# Mutating a minibinder against a PadR family regulator

The target was a PadR family transcriptional regulator from Eubacteriales.

Target sequence: MLLLKVLSEHDCYGYQITQIFKRVSDGSIVVREPSMYPILYRLQDRGLITSYNQKGNGHMERVYYHIEDAGREELKKMSDAYQEVQRGVESIMNYTEAISDLREAR

Starting binder sequence: SMYEIALIIIRFIRRRLKSPEAEEAYELILGRLRGADEDDYDTASRIFDDAMDFVHDAIKREPDRRRARRLRAALLEALAEADEAVA

The predicted pose of the binder on its target:
Amino acid sequence: MLLLKVLSEHDCYGYQITQIFKRVSDGSIVVREPSMYPILYRLQDRGLITSYNQKGNGHMERVYYHIEDAGREELKKMSDAYQEVQRGVESIMNYTEAISDLREAR
Amino acid sequence: SMYEIALIIIRFIRRRLKSPEAEEAYELILGRLRGADEDDYDTASRIFDDAMDFVHDAIKREPDRRRARRLRAALLEALAEADEAVA
Repeated sequence: MLLLKVLSEHDCYGYQITQIFKRVSDGSIVVREPSMYPILYRLQDRGLITSYNQKGNGHMERVYYHIEDAGREELKKMSDAYQEVQRGVESIMNYTEAISDLREAR
Repeated sequence: SMYEIALIIIRFIRRRLKSPEAEEAYELILGRLRGADEDDYDTASRIFDDAMDFVHDAIKREPDRRRARRLRAALLEALAEADEAVA
């Protein structure tokens, strides 16, 4: 979900993705670089993203990742599911003894 | 450490790709890592990404598609080893 979210905003190369996670989440979401690449390859195999090369400053070419329409559809599906769970968690966290009949029910 | 993780992929370049281009890339990228502070996470992460980009391009350009699939499988094993080393 989060990799697809970042790529939905703009194309990225690997190091850029790790920096975005670090900066945007204020460190609450840590991306382990070795874990990130297998996930990217899996998304690519599923046709959700593609990769292309772009030349750097006369050195090795840099690999950029691009989200495809199928990836945007999967992102929406995963985002909707996450939001539903998040609402459920928040409802339980807001449960208080002061507003409940459940203590008295048994 | 990120330094050790980058080393795993740098060594993959030399050991698995076996080309004059891979030998040159190995020396260049290894030299950058040796010049970096081992505690400098950001520098090691950039060097790791450079190594990953080289390997990605090498696999993409491999004309033998069976060999390319074997190289990608070996890369995934190296990444799993690197991930365990971070423990």

All structures and mutational effects described here came from computation, and none was measured in the laboratory.

## 1. Y41->V

In the starting design, which served as the first parent sequence, Y41 of binder helix 3 lay against target E33 and hydrogen-bonded to it. The Y41->V mutant ranked level with the parent sequence and was not kept. Valine made no consistent contact with the target, and the hydrogen bond from binder D83 to target S35 also disappeared. The tyrosine's contacts therefore seemed dispensable.

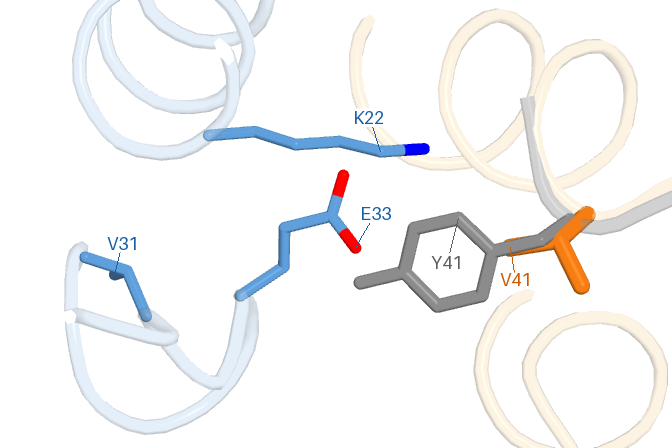
Binder mutation Y41->V, with the old side chain in gray, the new one in orange, and target K22, V31 and E33 in blue. Dashes in these pictures mark polar contacts in a single prediction; the description keeps to bonds found in a majority of the models.

## 2. R61->Y

Binder R61, in helix 3, only grazed target E61. Replacing it with tyrosine had a neutral predicted effect, and the parent sequence stood. The ring just brushed target N53, suggesting that this position was too peripheral for either side chain to contribute much.

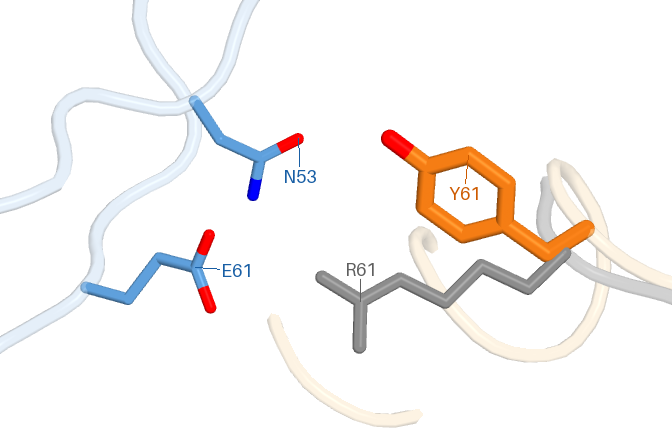
Binder R61->Y beside target N53 and E61.

## 3. L79->M

L79 in binder helix 4 rested against target P34 and P38. With methionine in its place, the mutant was far less likely to bind, by the model, and was discarded. No reliable binding arrangement emerged, so new contacts could not be assigned. Both residues are hydrophobic, but the branched shape of leucine may have fitted the proline rings better than a flexible, unbranched chain.

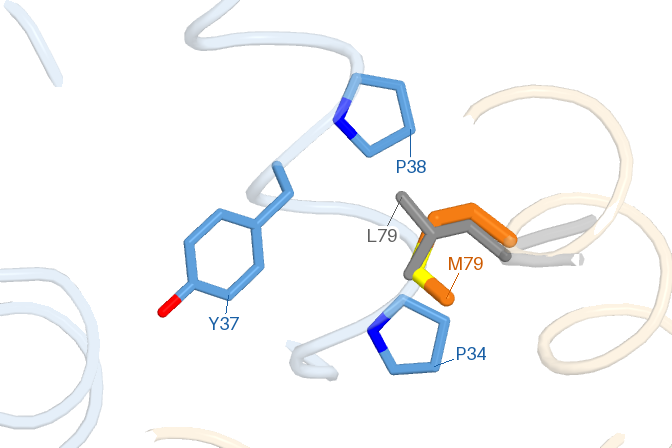
Binder L79->M with target P34, Y37 and P38.

## 4. R61->T

Threonine, which is short and uncharged, replaced binder R61, whose contact with target E61 was marginal. The ranking hardly moved, and arginine was retained. T61 had no persistent partner, and binder V86 lost touch with target R32. The result implied that neither length nor positive charge was needed at binder position 61.

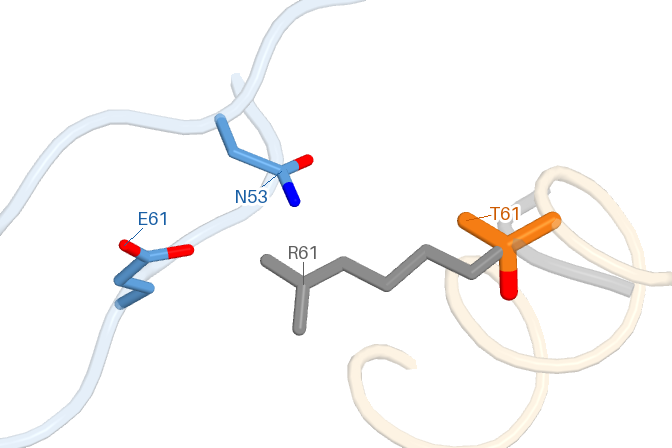
Binder R61->T near target N53 and E61.

## 5. D83->L

Binder D83, in helix 4, formed a salt bridge and a backbone hydrogen bond with target loop residue R32, as well as a hydrogen bond with target S35. The D83->L mutant matched the parent sequence in silico and was not adopted. Leucine lay against target R32, P34 and S35, and this nonpolar contact may have offset the loss of the polar bonds.

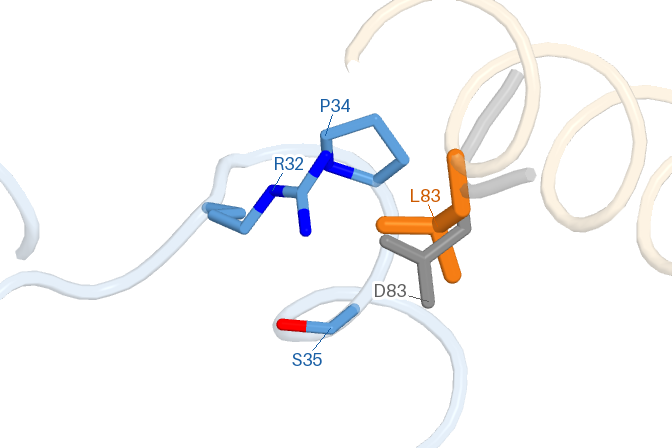
Binder D83->L with target R32, P34 and S35.

## 6. L79->V

This mutation shortened binder L79, the side chain that covered target P34 and P38. The predicted effect was negative, so leucine stayed. The complex could not be modelled with confidence. One plausible explanation is that valine reached the prolines less well, and its branching next to the backbone also makes it less suited to a helix.

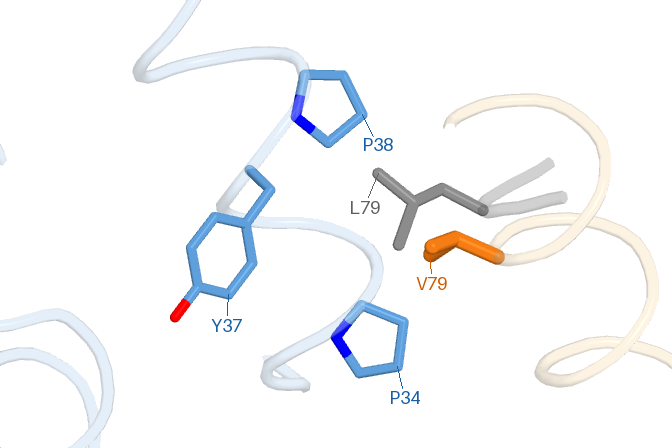
Binder L79->V alongside target P34, Y37 and P38.

## 7. D57->T

D57 in binder helix 3 hydrogen-bonded to N53 on a target strand and sat close to target E61, which is also negatively charged. The D57->T mutant outperformed the parent sequence in silico by a wide margin and took its place.

Threonine preserved the bond to target N53 without carrying a charge. Nearby, binder H56 gained a hydrogen bond and close contact with target Y41, while binder R72 lost its bond to that residue's backbone. Relief of charge repulsion was the likeliest cause of the improvement, although the rearrangement around target Y41 may have contributed.

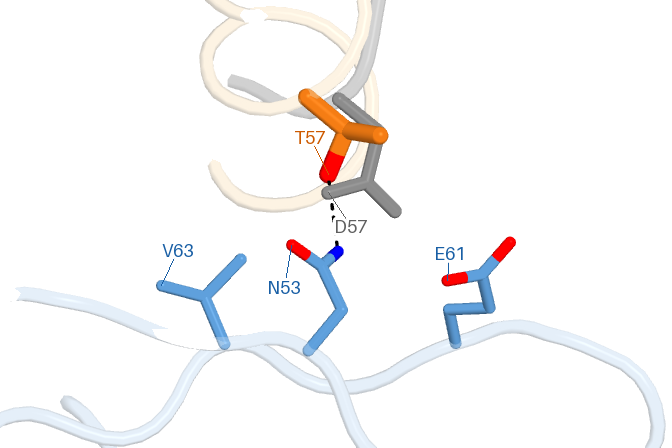
Binder D57->T with target N53, E61 and V63.

## 8. D49->E

In the parent sequence, now carrying T57, D49 of binder helix 3 touched target G14 and Y15. It also hydrogen-bonded to target Y37 and the Y15 backbone and formed a salt bridge with target R62. Lengthening it to glutamate left the rank essentially unchanged, and the mutation was set aside.

E49 reproduced these interactions and also leaned against target R62. Elsewhere, binder Y41 no longer lay against target E33, and hydrogen bonds from binder R46 to target Y15 and from binder D83 to target R32 were lost. Conserving the carboxylate's partners probably explained the tolerance.

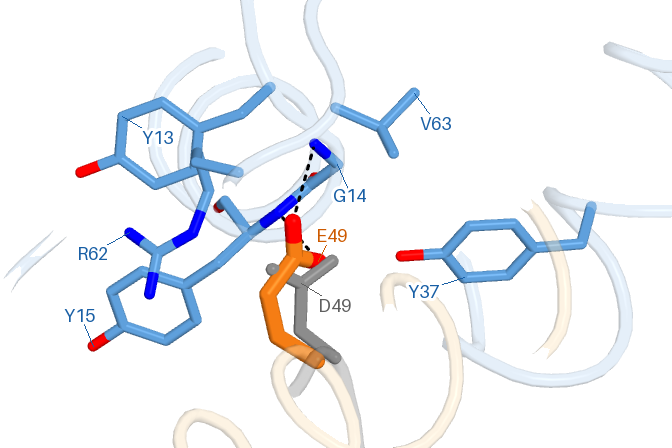
Binder D49->E among target G14, Y15, Y37 and R62.

## 9. R46->K

Binder R46, in helix 3, lay along target Y15 and hydrogen-bonded to it. By the model, the lysine mutant was about as likely to bind as the parent sequence, which was retained. K46 still touched the tyrosine but made no hydrogen bond, so that bond appeared to add little.

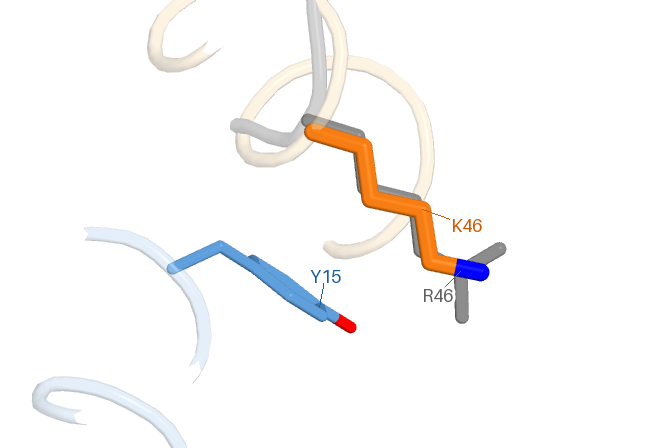
Binder R46->K next to target Y15.

## 10. S45->R

The small S45 of binder helix 3 contacted target Y15 and hydrogen-bonded to target E33. Its arginine mutant ranked lower and was dropped. R45 touched target Y15, T18 and E33, with a hydrogen bond to T18 and a salt bridge to E33. However, binder R46 lost its interactions with target Y15, and binder Y41 no longer rested on target E33. The long side chain probably made its contacts at its neighbours' expense.

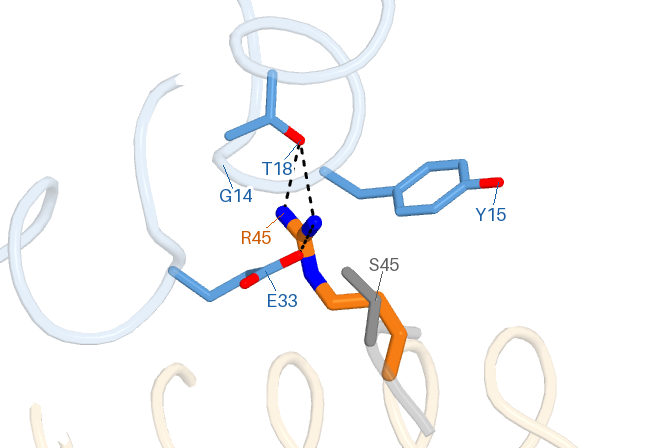
Binder S45->R with target G14, Y15, T18 and E33.

## 11. I29->W

I29 in binder helix 2 made a hydrophobic contact with M60 in a target loop. With tryptophan here, the design underperformed in silico, and isoleucine was kept. W29 still met target M60, but binder Y41, S45 and D49 lost close contact with target E33, Y15 and G14, respectively. Like charges also drew together, binder R46 with target R62 and binder D49 with target E33. The bulky ring may have shifted how helix 3 sat on the target.

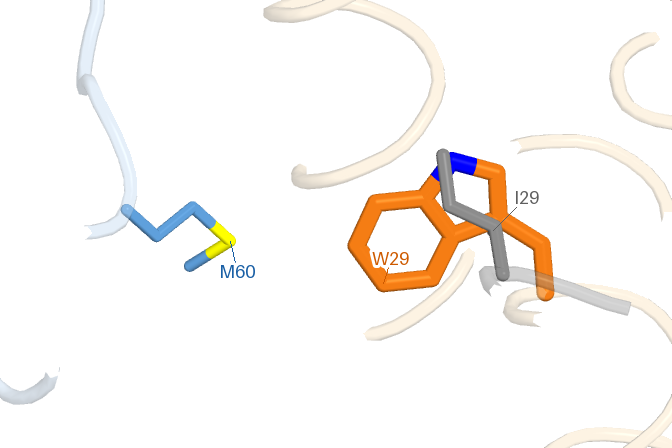
Binder I29->W beside target M60.

## 12. D53->L

Binder D53, in helix 3, lay against target strand residues R62 and V63, forming a salt bridge with R62 and a hydrogen bond with the V63 backbone. D53->L had a strongly negative predicted effect and was rejected. The model found no dependable placement for the mutant. Leucine resembles aspartate in shape but can make neither polar interaction, and it may have left the target backbone covered without a bonding partner.

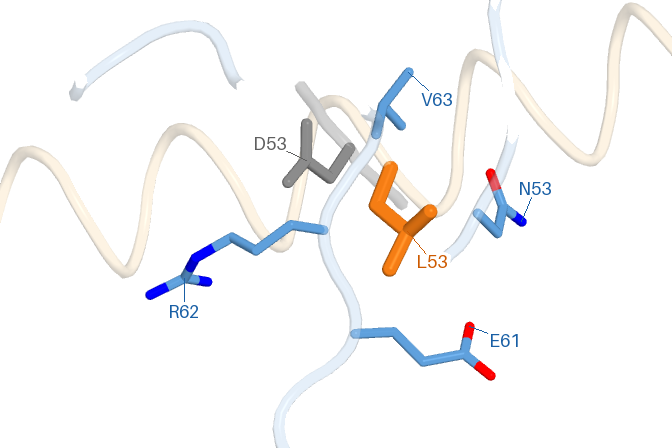
Binder D53->L with target N53, E61, R62 and V63.

## 13. L79->Y

An aromatic ring was introduced at binder L79, where leucine had met target P34 and P38. This mutant ranked far below the parent sequence and was not carried forward. Tyrosine contacted target Y37 and P38, leaving P34. Binder Y41, S45 and D49 lost close contact with target E33, Y15 and G14, respectively, and binder D49 approached the like charge of target E33. Together with the methionine and valine results, this suggested a site closely matched to leucine's size and shape.

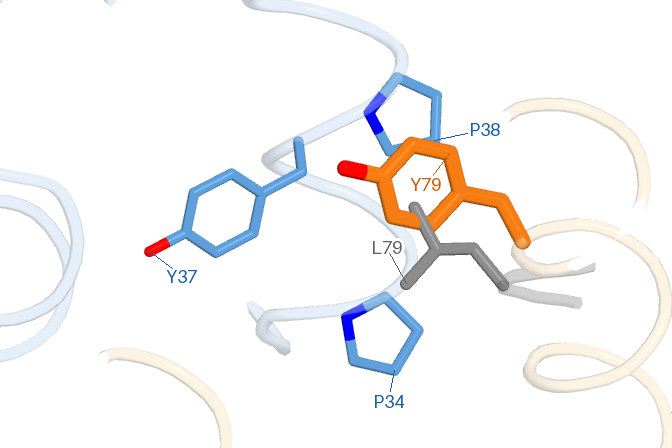
Binder L79->Y near target P34, Y37 and P38.

## 14. K60->E

K60 in binder helix 3 donated a hydrogen bond to the backbone of target S51. Reversing its charge with glutamate made no appreciable difference in silico, and lysine remained. E60 bonded to target Q44 instead, while binder H56 lost its interactions with target Y41. The availability of another polar partner may have made this position forgiving.

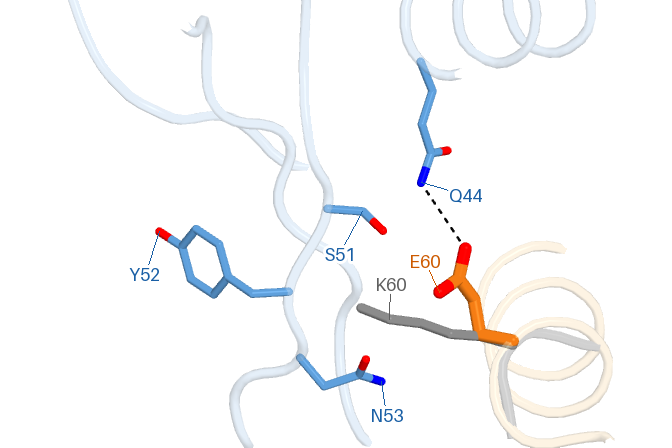
Binder K60->E with target Q44, S51, Y52 and N53.

## 15. S45->Y

Tyrosine replaced binder S45, which had touched target Y15 and bonded to target E33. The model judged the mutant less likely to bind, so serine was retained. Y45 contacted target Y15, T18 and E33 and hydrogen-bonded to T18. Meanwhile, binder R46 and D49 lost their hydrogen bonds to target Y15, and D49 also lost contact with target G14. As with arginine, added bulk seemed to disturb the surrounding interactions.

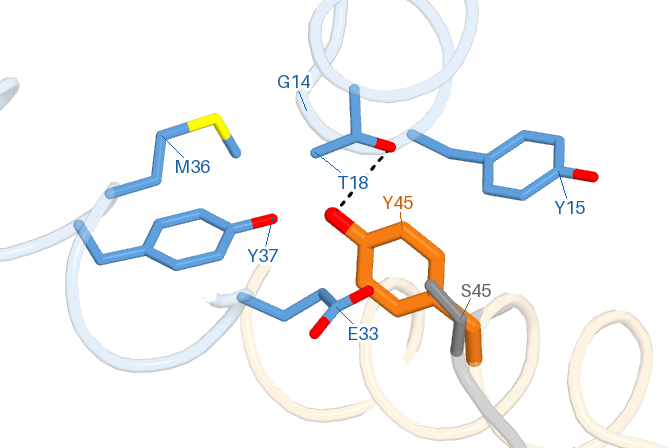
Binder S45->Y among target G14, Y15, T18 and E33.

## 16. D53->Y

Binder D53, the partner of target R62 and the V63 backbone, was changed to tyrosine. The mutant underperformed severely in silico and was discarded. Its position on the target was too uncertain for contacts to be read. Since leucine had also fared poorly, loss of the compact carboxylate was the simplest shared explanation, perhaps compounded here by crowding.

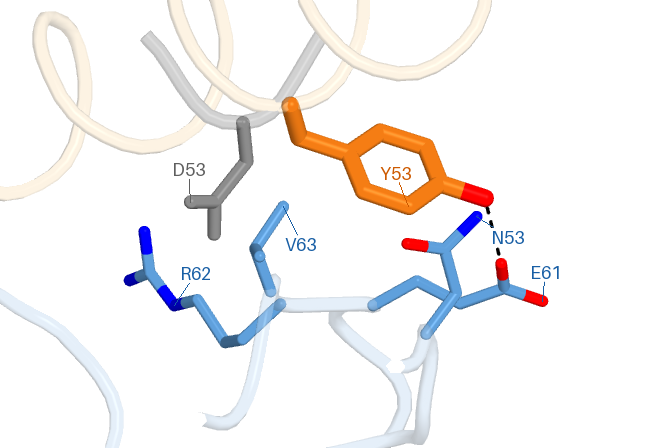
Binder D53->Y alongside target N53, E61, R62 and V63.

## 17. D49->H

Histidine was substituted for binder D49, which had touched target G14 and Y15, bonded to target Y37 and the Y15 backbone, and paired with target R62. The predicted effect was positive, and this mutant became the parent sequence.

H49 kept the contacts with target G14 and Y15 and the hydrogen bond to Y37, and its ring also lay against target E33 and Y37. The bond to the Y15 backbone was gone, as were the salt bridges from binder positions 49, 50 and 53 to target R62 and the bond from binder D83 to target S35. A broader fit, with no negative charge near target E33, apparently outweighed these losses.

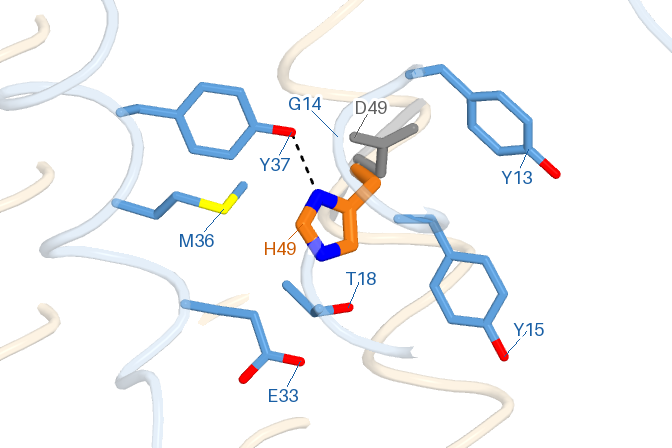
Binder D49->H with target G14, Y15, E33 and Y37.

## 18. H49->K

Binder H49, which sat among target G14, Y15, E33 and Y37 and hydrogen-bonded to Y37, was changed to lysine. The mutant ranked much lower, and histidine was kept. K49 touched target G14, Y15 and T18 and formed a salt bridge with target E33, but it no longer engaged target Y37. Binder D42 also lost a salt bridge with target K22. Aspartate, glutamate and histidine had all bonded to target Y37, which suggested that this bond mattered more than the new charge pair.

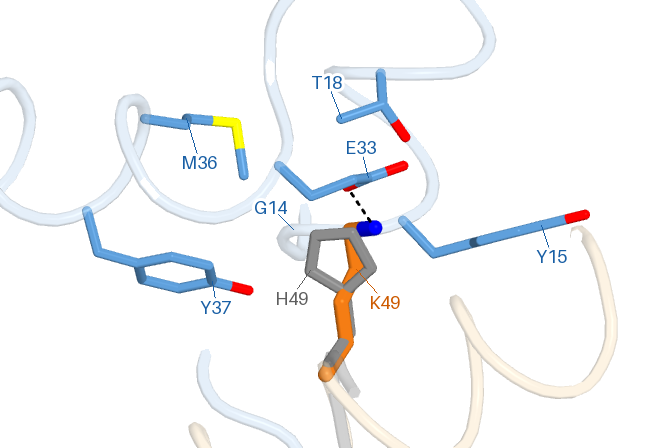
Binder H49->K among target G14, Y15, T18, E33 and Y37.

## The final design and the target's preferences

The best design was mutant 17, carrying D57->T + D49->H. It ranked far higher than the starting design, and its interface was predicted with confidence.

Final binder sequence: SMYEIALIIIRFIRRRLKSPEAEEAYELILGRLRGADEDDYDTASRIFHDAMDFVHTAIKREPDRRRARRLRAALLEALAEADEAVA

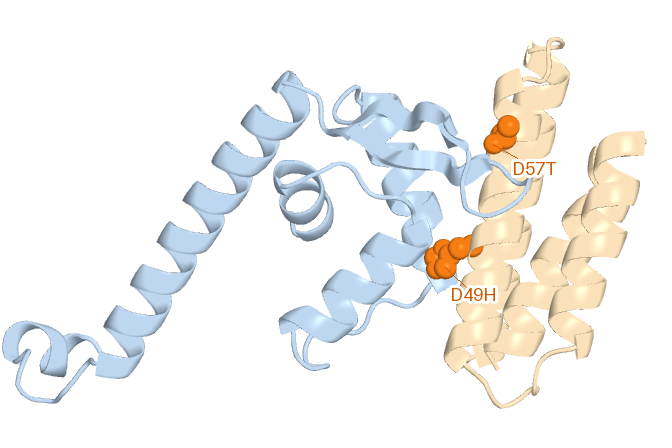
The whole final complex, with the target in pale blue, the binder in pale orange, and the side chains from D57->T + D49->H as orange spheres.

Binder helices 3 and 4 carried most of the modelled interface, and positions 49, 53, 57 and 79 had the largest effects. The predictions favored histidine at 49, where it could both lie against target Y37 and bond to it, and aspartate at 53, facing the backbone of target V63. At 57 they favored uncharged threonine, which bonded to target N53 without repelling target E61. Leucine at 79 suited target P34 and P38 better than any replacement tried, and a small serine was preferred at 45. Binder F48, M52, H56, R72, L75 and L76 also contacted the target helix spanning Y37 to D45, but their importance was not tested.

Binder positions 41, 46, 60, 61 and 83 tolerated the mutations tried. The predictions argued against bulky side chains at 29 and 45, lysine at 49, hydrophobic or aromatic residues at 53, a negative charge at 57, and changes of shape at 79.